The target is a phage tail assembly protein from Gammaproteobacteria.

Target sequence: MAKDKGAVKVIEPVTLDTPIKRGDTEITQVYVKKPNSGSLRGTSLTDLMGMDVVGLMKVLPRITNPSLTEVEIQNMDPADLVQLGSELVGFLLPKSALPGYQED

Starting nanobody, numbered sequentially along the chain: DVQLVESGGGLVHPGGSLRLSCAASGRTFSLPLMGWFRQAPGKDREFVAAILYSGRFTYYADSVQGRFTISRDNDKNSVYLQMNSLKPEDTAVYYCAAYSRGTKSLGPESVAYWGRGTQVTVSS

Here is the predicted structure of the unmutated complex.
């Protein structure tokens, strides 16, 4: 099984500094799940690694729970956008990023 | 644009512990990946640990895995390195580092800003 190979994920939500209002409720915590290639369609990996807002507006709705809208992402607190974007960067950073990783 | 100031270094016996702090100022939240490097006398500066903005993604050199813990407090713009079970080979100047935005490598070539360093000495 895939989880027996050390892929144990402990999912903790991102707590927003500025809650997002939806009518009588508000979103204070957002889970960011690991993207697959379909989640990244229409975006550039380089742009996402640099936290380009246009790229984040396309990807974050596909990988957040509750699913955030592009408008919510466009208008959110910049610190919260960095929090959510850094989760995505964490999933995308390759193993070869570590110094001394063997590759040719 | 970004200034990094390390503290918490000192002299400790083998098996002891130290906690390093790095206070960051300037546009630090625009550089979400930060870490620690160290340089022993006569050696190249080497990667120790790195942490992303949220604190959920951490990376460690094999030589420190399980002994060192990197953490951050974004409200204080600070990054910490808890060093346990220290060995004489951990003796080095430890540098706080902020990586360039969009980096795909944790090597020193990807670091945009360095601190001045803090000395850690583990005396046998």
């Amino acid at each position: 099984m895939a989880k027996d190979k050390g892929a144990v994920k402990v999912i903790e939500p991102v707590t927003l500094d500025t809650p997002i209002k939806r009518g009588d409720t508000e979103i204070t915590q957002v889970y960011v799940k690991k993207p697959n290639s379909g989640s990244l369609r229409g975006t550039s990996l380089t742009d996402l690694m640099g936290m380009d807002v246009v790229g984040l507006m396309k990807v974050l709705p596909r990988i957040t729970n509750p699913s955030l809208t592009e408008v919510e992402i466009q208008n959110m607190d910049p610190a919260d956008l960095v929090q959510l974007g850094s989760e995505l960067v964490g999933f995308l950073l390759p193993k070869s990023a570590l110094p001394g990783y063997q590759e040719d | 644009d970004v200034q990094l100031v390390e503290s918490g270094g000192g002299l400790v016996h083998p098996g002891g512990s130290l906690r390093l702090s790095c206070a960051a100022s300037g546009r630090t939240f625009s550089l979400p990946l930060m870490g620690w490097f160290r340089q022993a006398p006569g050696k190249d500066r080497e990667f120790v640990a790195a942490i992303l903005y949220s604190g959920r993604f951490t990376y460690y050199a094999d030589s420190v895995q399980g002994r060192f813990t990197i953490s951050r407090d974004n409200d204080k713009n600070s990054v910490y390195l808890q060093m346990n079970s220290l060995k004489p080979e951990d003796t080095a100047v430890y540098y706080c580092a902020a990586y360039s935005r969009g980096t795909k490598s944790l090597g020193p070539e990807s670091v945009a800003y360095w601190g001045r360093g803090t000395q850690v000495t583990v005396s046998s």

All structures and binding outcomes here are computer predictions, not measurements.

## Variant 1

Problem: In the binder's CDR2, Arg56 salt-bridges target Glu87 and hydrogen-bonds to the Glu12 backbone, while Phe57 lies against target Glu87, Gly90 and Phe91. Is R56T+F57P likely to harm binding?

Solution: Yes, severe harm is predicted, and the variant cannot be placed reliably. Losing both a charge pair and an aromatic surface probably explains it.

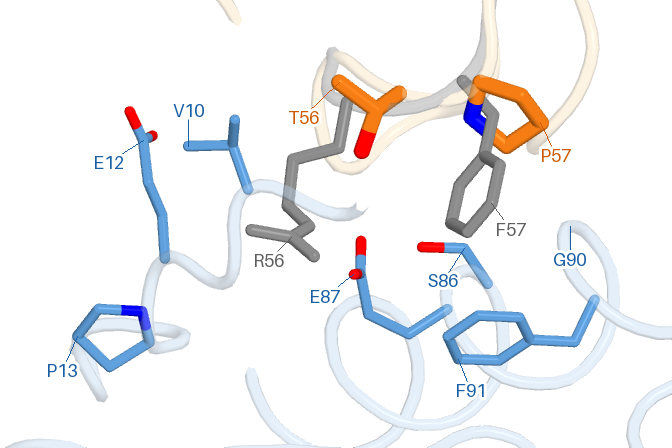
R56T+F57P overlaid on the earlier pose near target Glu12, Glu87 and Phe91, with old side chains gray, new ones orange and target residues blue. Only one of the repeated predictions is pictured each time, with dashes for its possible hydrogen bonds; the text follows the consensus of the predictions, so the two can differ.

## Variant 2

Problem: Binder Phe29 and Ser105 graze target Val82 and Ala97, respectively, and Phe57 meets the target helix around Gly90. How does F29Y+F57P+S105M affect binding?

Solution: Predicted binding falls sharply, leaving no dependable pose. Proline, which removes the aromatic ring and constrains the backbone, is the suspect shared with the previous variant.

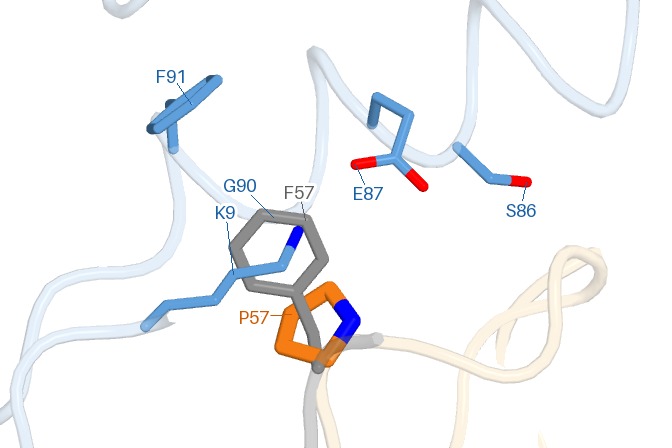
F57P beside target Glu87, Gly90 and Phe91.

## Variant 3

Problem: Binder Leu52 rests against target Val89, and Gly102 in CDR3 skims target Met49 and Gly50. Is L52E+G102R a good idea?

Solution: A very bad one, by prediction, with the pose unresolved. Both swaps bring charge to nonpolar surfaces, which may be costly.

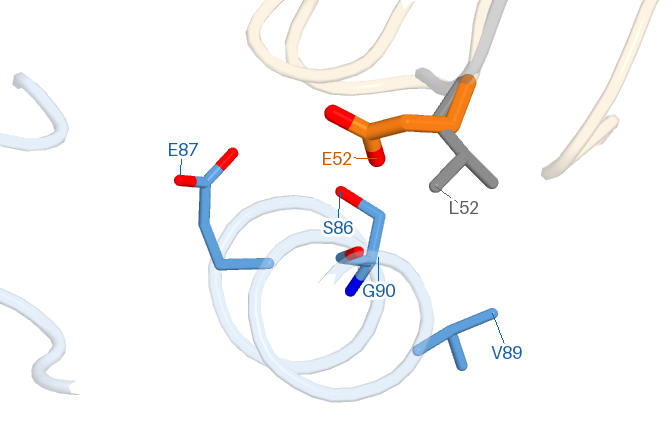
L52E overlaid on the earlier pose near target Ser86 and Val89.

## Variant 4

Problem: Binder Tyr53 covers target Val82 and Gln83. Binder Leu106 contacts target Ala97, Leu98 and Pro99, with a backbone hydrogen bond to Ala97. Is Y53V+L106I likely to hurt?

Solution: Yes, weaker binding is expected, and the pose is uncertain. Valine has less reach and isoleucine branches nearer the backbone, so either could spoil the fit.

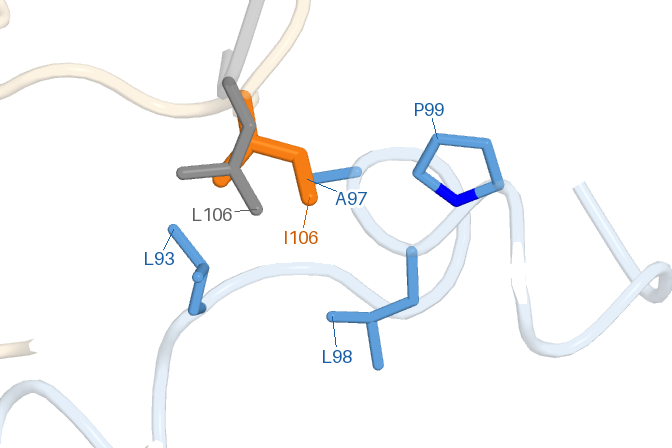
L106I beside target Ala97, Leu98 and Pro99.

## Variant 5

Problem: Binder Ser54 hydrogen-bonds to target Glu87, Tyr59 contacts target Leu93, and Arg101 hydrogen-bonds to the backbone of target Gly50. What does S54N+Y59L+R101F do to binding?

Solution: Modelled binding drops steeply, with no trustworthy pose. Three contacts are altered together, so blame cannot be assigned.

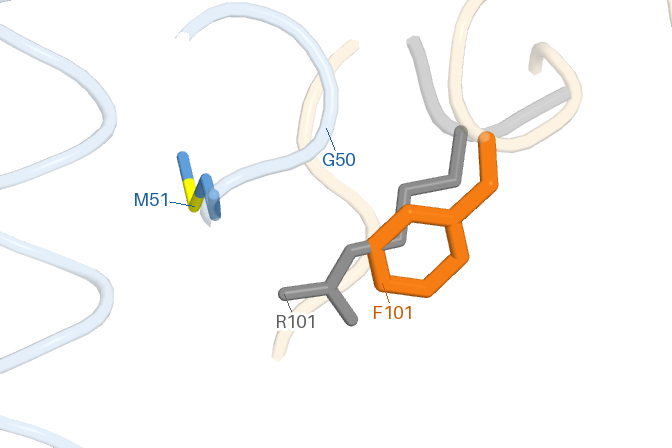
R101F overlaid on the earlier pose near target Gly50 and Met51.

## Variant 6

Problem: Binder Pro32 in CDR1 touches target Met51, and Lys104 in CDR3 brushes target Thr46, Leu93, Pro94 and Ala97. Is P32L+K104R a good idea or a bad one?

Solution: A good one: predicted affinity rises greatly, and this becomes the current lead. Leu32 reaches target Met51 and Ser86, while Arg104 only grazes Leu93 and Ala97. Binder Thr28 and Phe29 gain contact with target Val82 and Met51, respectively, and the Tyr53 backbone bonds to target Ser86. Removing proline may let CDR1 settle closer, though neither swap is tested alone.

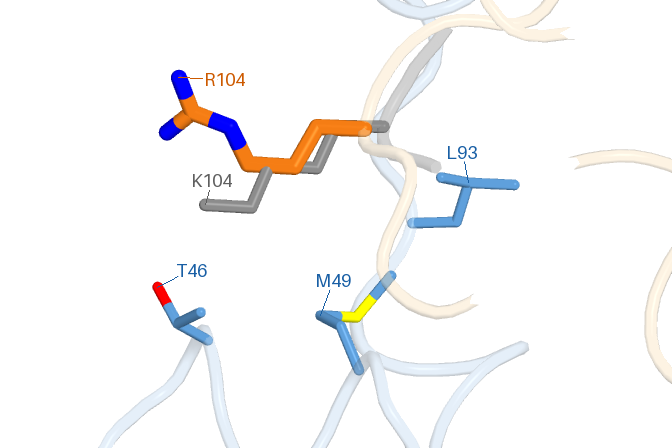
K104R among target Thr46, Met49 and Leu93.

## Variant 7

Problem: Binder Leu52 sits against target Val89, and Leu106 holds target Ala97 by contact and a backbone hydrogen bond. Is L52F+L106P likely to be harmful?

Solution: Yes, a large loss is predicted, and no pose is convincing. Phenylalanine may crowd Val89, and proline has no backbone NH to donate.

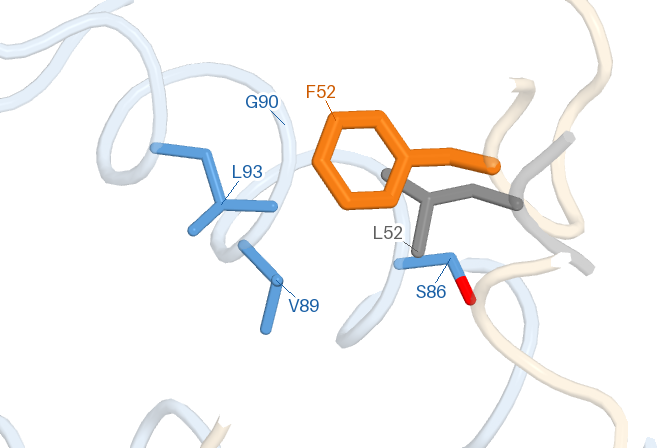
L52F near target Val89, Gly90 and Leu93.

## Variant 8

Problem: In the current lead, binder Gly102 makes a backbone-to-backbone hydrogen bond with target Met49. What is the impact of G102R?

Solution: Computed binding weakens. Arg102 touches target Thr46, but the bond to Met49 disappears. Glycine probably permits a close approach that a long side chain prevents.

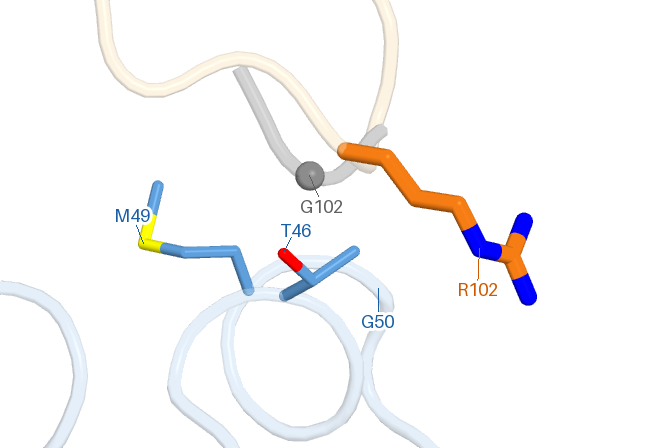
G102R beside target Thr46, Met49 and Gly50.

## Variant 9

Problem: Binder Leu32 contacts target Met51 and Ser86. Would L32V be a good move?

Solution: Neither good nor bad: predicted binding holds about steady, and the lead keeps leucine. Val32 retains Met51 but loses Ser86, suggesting that the latter contact is dispensable.

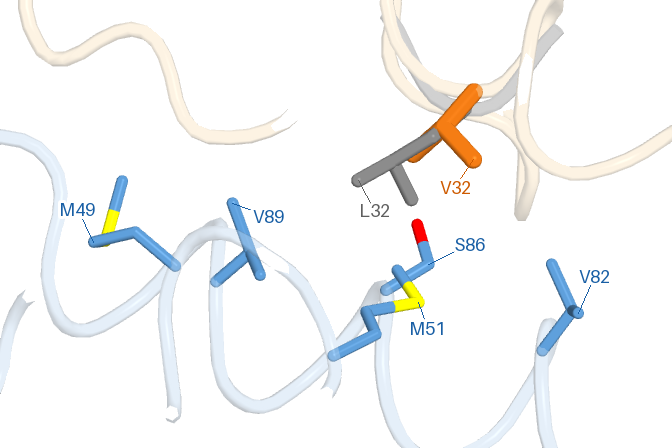
L32V near target Met51 and Ser86.

## Variant 10

Problem: Binder Leu32 touches target Met51 and Ser86, Tyr53 covers target Val82 and Gln83, and Ser54 hydrogen-bonds to target Ser86 and Glu87. Is L32R+Y53R+S54I likely to damage binding?

Solution: Yes, heavily, according to the prediction, which finds no reliable pose. Two charges arrive at partly greasy surfaces, and the hydroxyl serving Glu87 is lost. Any of these could contribute.

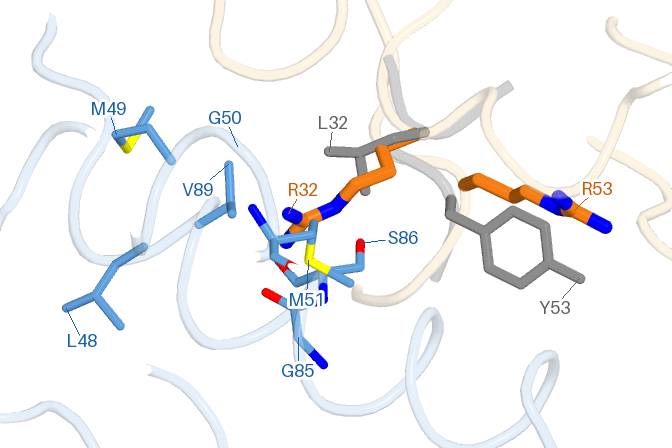
L32R+Y53R overlaid on the earlier pose near target Met51, Ser86 and Val89.

## Variant 11

Problem: Binder Arg56 pairs with target Glu87 and bonds to the Glu12 and Pro13 backbones. Binder Phe57 lies over target Glu87, Gly90 and Phe91, and Leu106 meets target Ala97. How does R56Q+F57E+L106M change binding?

Solution: Expected binding plunges, and the placement is uncertain. Removing a positive charge and adding a negative one beside Glu87 probably turns attraction into repulsion.

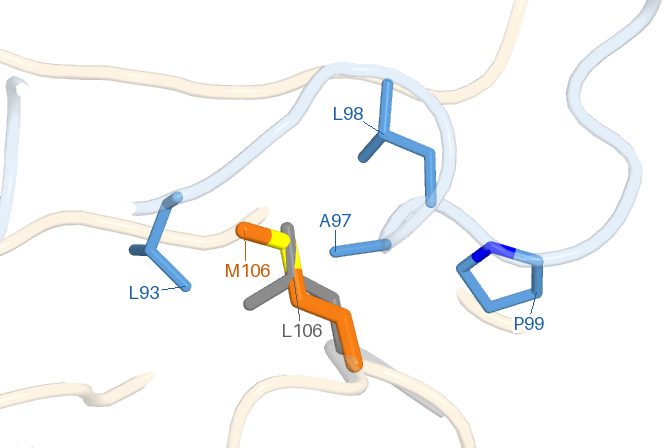
L106M near target Ala97, Leu98 and Pro99.

## Variant 12

Problem: Binder Arg101 leans on target Gly50 and bonds to its backbone, while Ser105 just reaches target Ala97. Is R101F+S105N a good idea?

Solution: No, predicted binding declines. Phe101 loses the bond and only skims Gly50, while Asn105 remains marginal. The rigid ring may fit poorly, though its effect is not isolated.

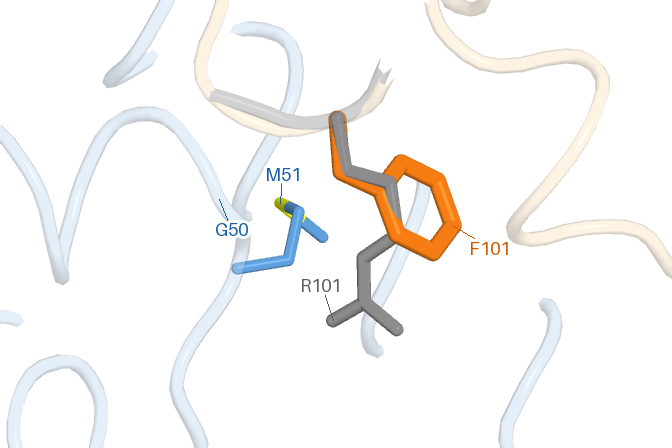
R101F beside target Gly50 and Met51.

## Variant 13

Problem: Binder Arg56 links target Glu12, Pro13 and Glu87, and Tyr59 lies against target Leu93. Is R56Y+Y59S likely to hurt binding?

Solution: Yes, a major drop is predicted, without a settled pose. Tyrosine cannot form the salt bridge, and serine is probably too small to cover Leu93.

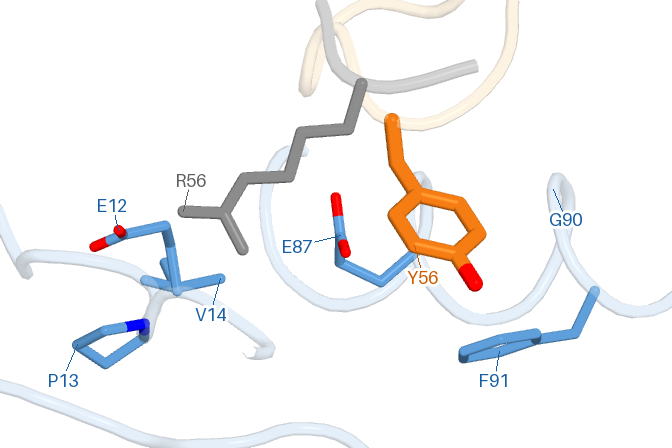
R56Y overlaid on the earlier pose near target Glu12, Pro13 and Glu87.

## Variant 14

Problem: Binder Arg101 contacts target Gly50 and hydrogen-bonds to its backbone. What does R101L do to binding strength?

Solution: Predicted strength increases, making this the current lead. Leu101 stays against Gly50 without the hydrogen bond, and binder Arg104 gains one to target Thr46. Close nonpolar contact seems to matter more here than the original bond, and leucine may supply it better than phenylalanine.

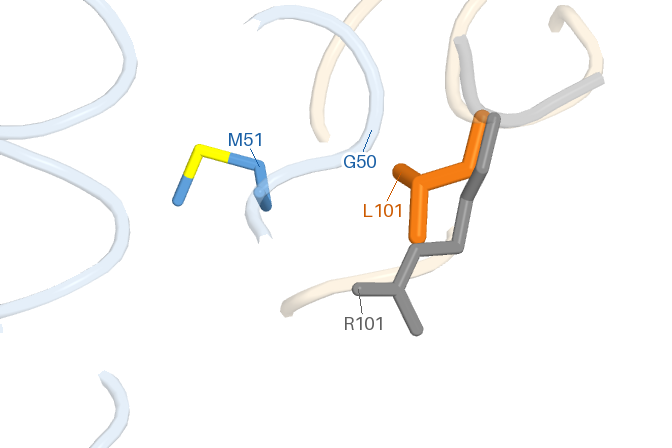
R101L beside target Gly50 and Met51.

## Variant 15

Problem: Binder Thr28 touches target Val82, Leu31 has no consistent partner, and Ser54 hydrogen-bonds to target Ser86 and Glu87. Is T28V+L31M+S54T a good idea or a bad one?

Solution: A good one: modelled affinity rises, and all three swaps enter the current lead. Val28 keeps Val82, and Met31 still lacks a partner. Thr54 preserves both bonds and adds contact with target Gln83 and Glu87, while binder Arg56 also settles against Glu87. Threonine's extra methyl may help, but the credit cannot be divided.

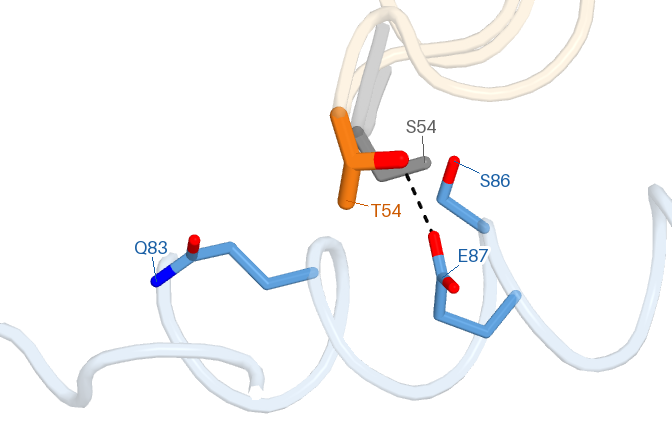
S54T beside target Gln83, Ser86 and Glu87.

## Variant 16

Problem: Binder Val28 touches target Val82, Tyr53 covers target Val82 and Gln83, and Thr54 nestles against target Gln83 and Glu87. Is V28T+Y53W+T54S likely to be harmful?

Solution: Yes, predicted binding is much weaker. Thr28 and Trp53 keep the same partners, Ser54 retains only its hydrogen bonds, and binder Arg56 gains a bond to target Pro13. These small contact changes hardly explain the loss. Since two swaps merely restore earlier residues, tryptophan's bulk is a plausible culprit.

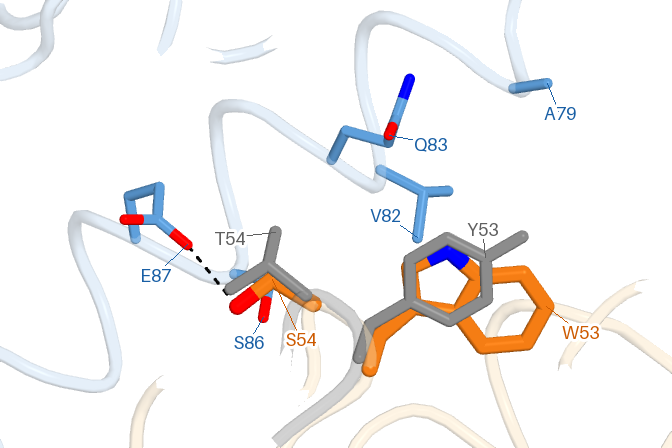
Y53W+T54S near target Val82, Gln83 and Glu87.

## What the target wants

The best design is variant 15, carrying T28V+L31M+P32L+S54T+R101L+K104R. It has a confidently modelled interface and is predicted to bind far better than the start.

Final sequence: DVQLVESGGGLVHPGGSLRLSCAASGRVFSMLLMGWFRQAPGKDREFVAAILYTGRFTYYADSVQGRFTISRDNDKNSVYLQMNSLKPEDTAVYYCAAYSLGTRSLGPESVAYWGRGTQVTVSS

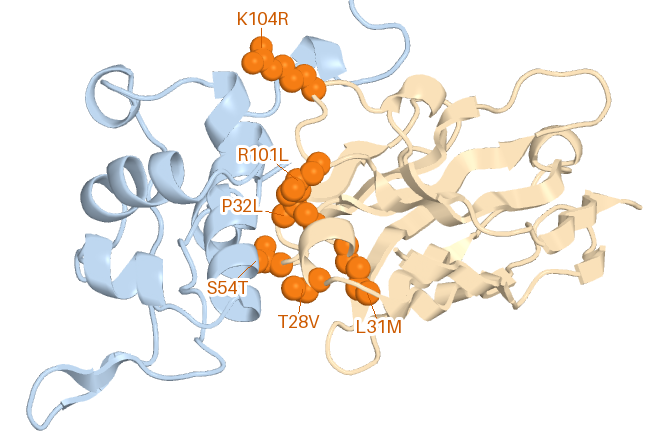
The final complex, with the target pale blue, the binder pale orange and side chains that differ from the start as orange spheres.

The predictions favor a CDR2 matched to the target helix from Val82 to Phe91. On the binder, that means Leu52 against Val89, Tyr53 over Val82 and Gln83, a small hydroxyl residue at 54 and Arg56 for Glu87, and aromatic Phe57 and Tyr59 for Gly90, Phe91 and Leu93. Support for these choices comes from contacts and combined swaps.

Around target Gly50, Met51 and Val82, they favor nonpolar binder residues: Val28, Phe29, leucine or valine at 32, and Leu101. Binder Gly102 preserves the backbone bond to target Met49, Arg104 engages target Leu45 and Thr46, and Leu106 and framework Phe47 cover the target's Leu98 and Pro99.

They disfavor arginine at binder position 102 and, less certainly, charges on greasy patches, acid near target Glu87, loss of Arg56, proline at 57 or 106, and larger rings at 52, 53 or 101.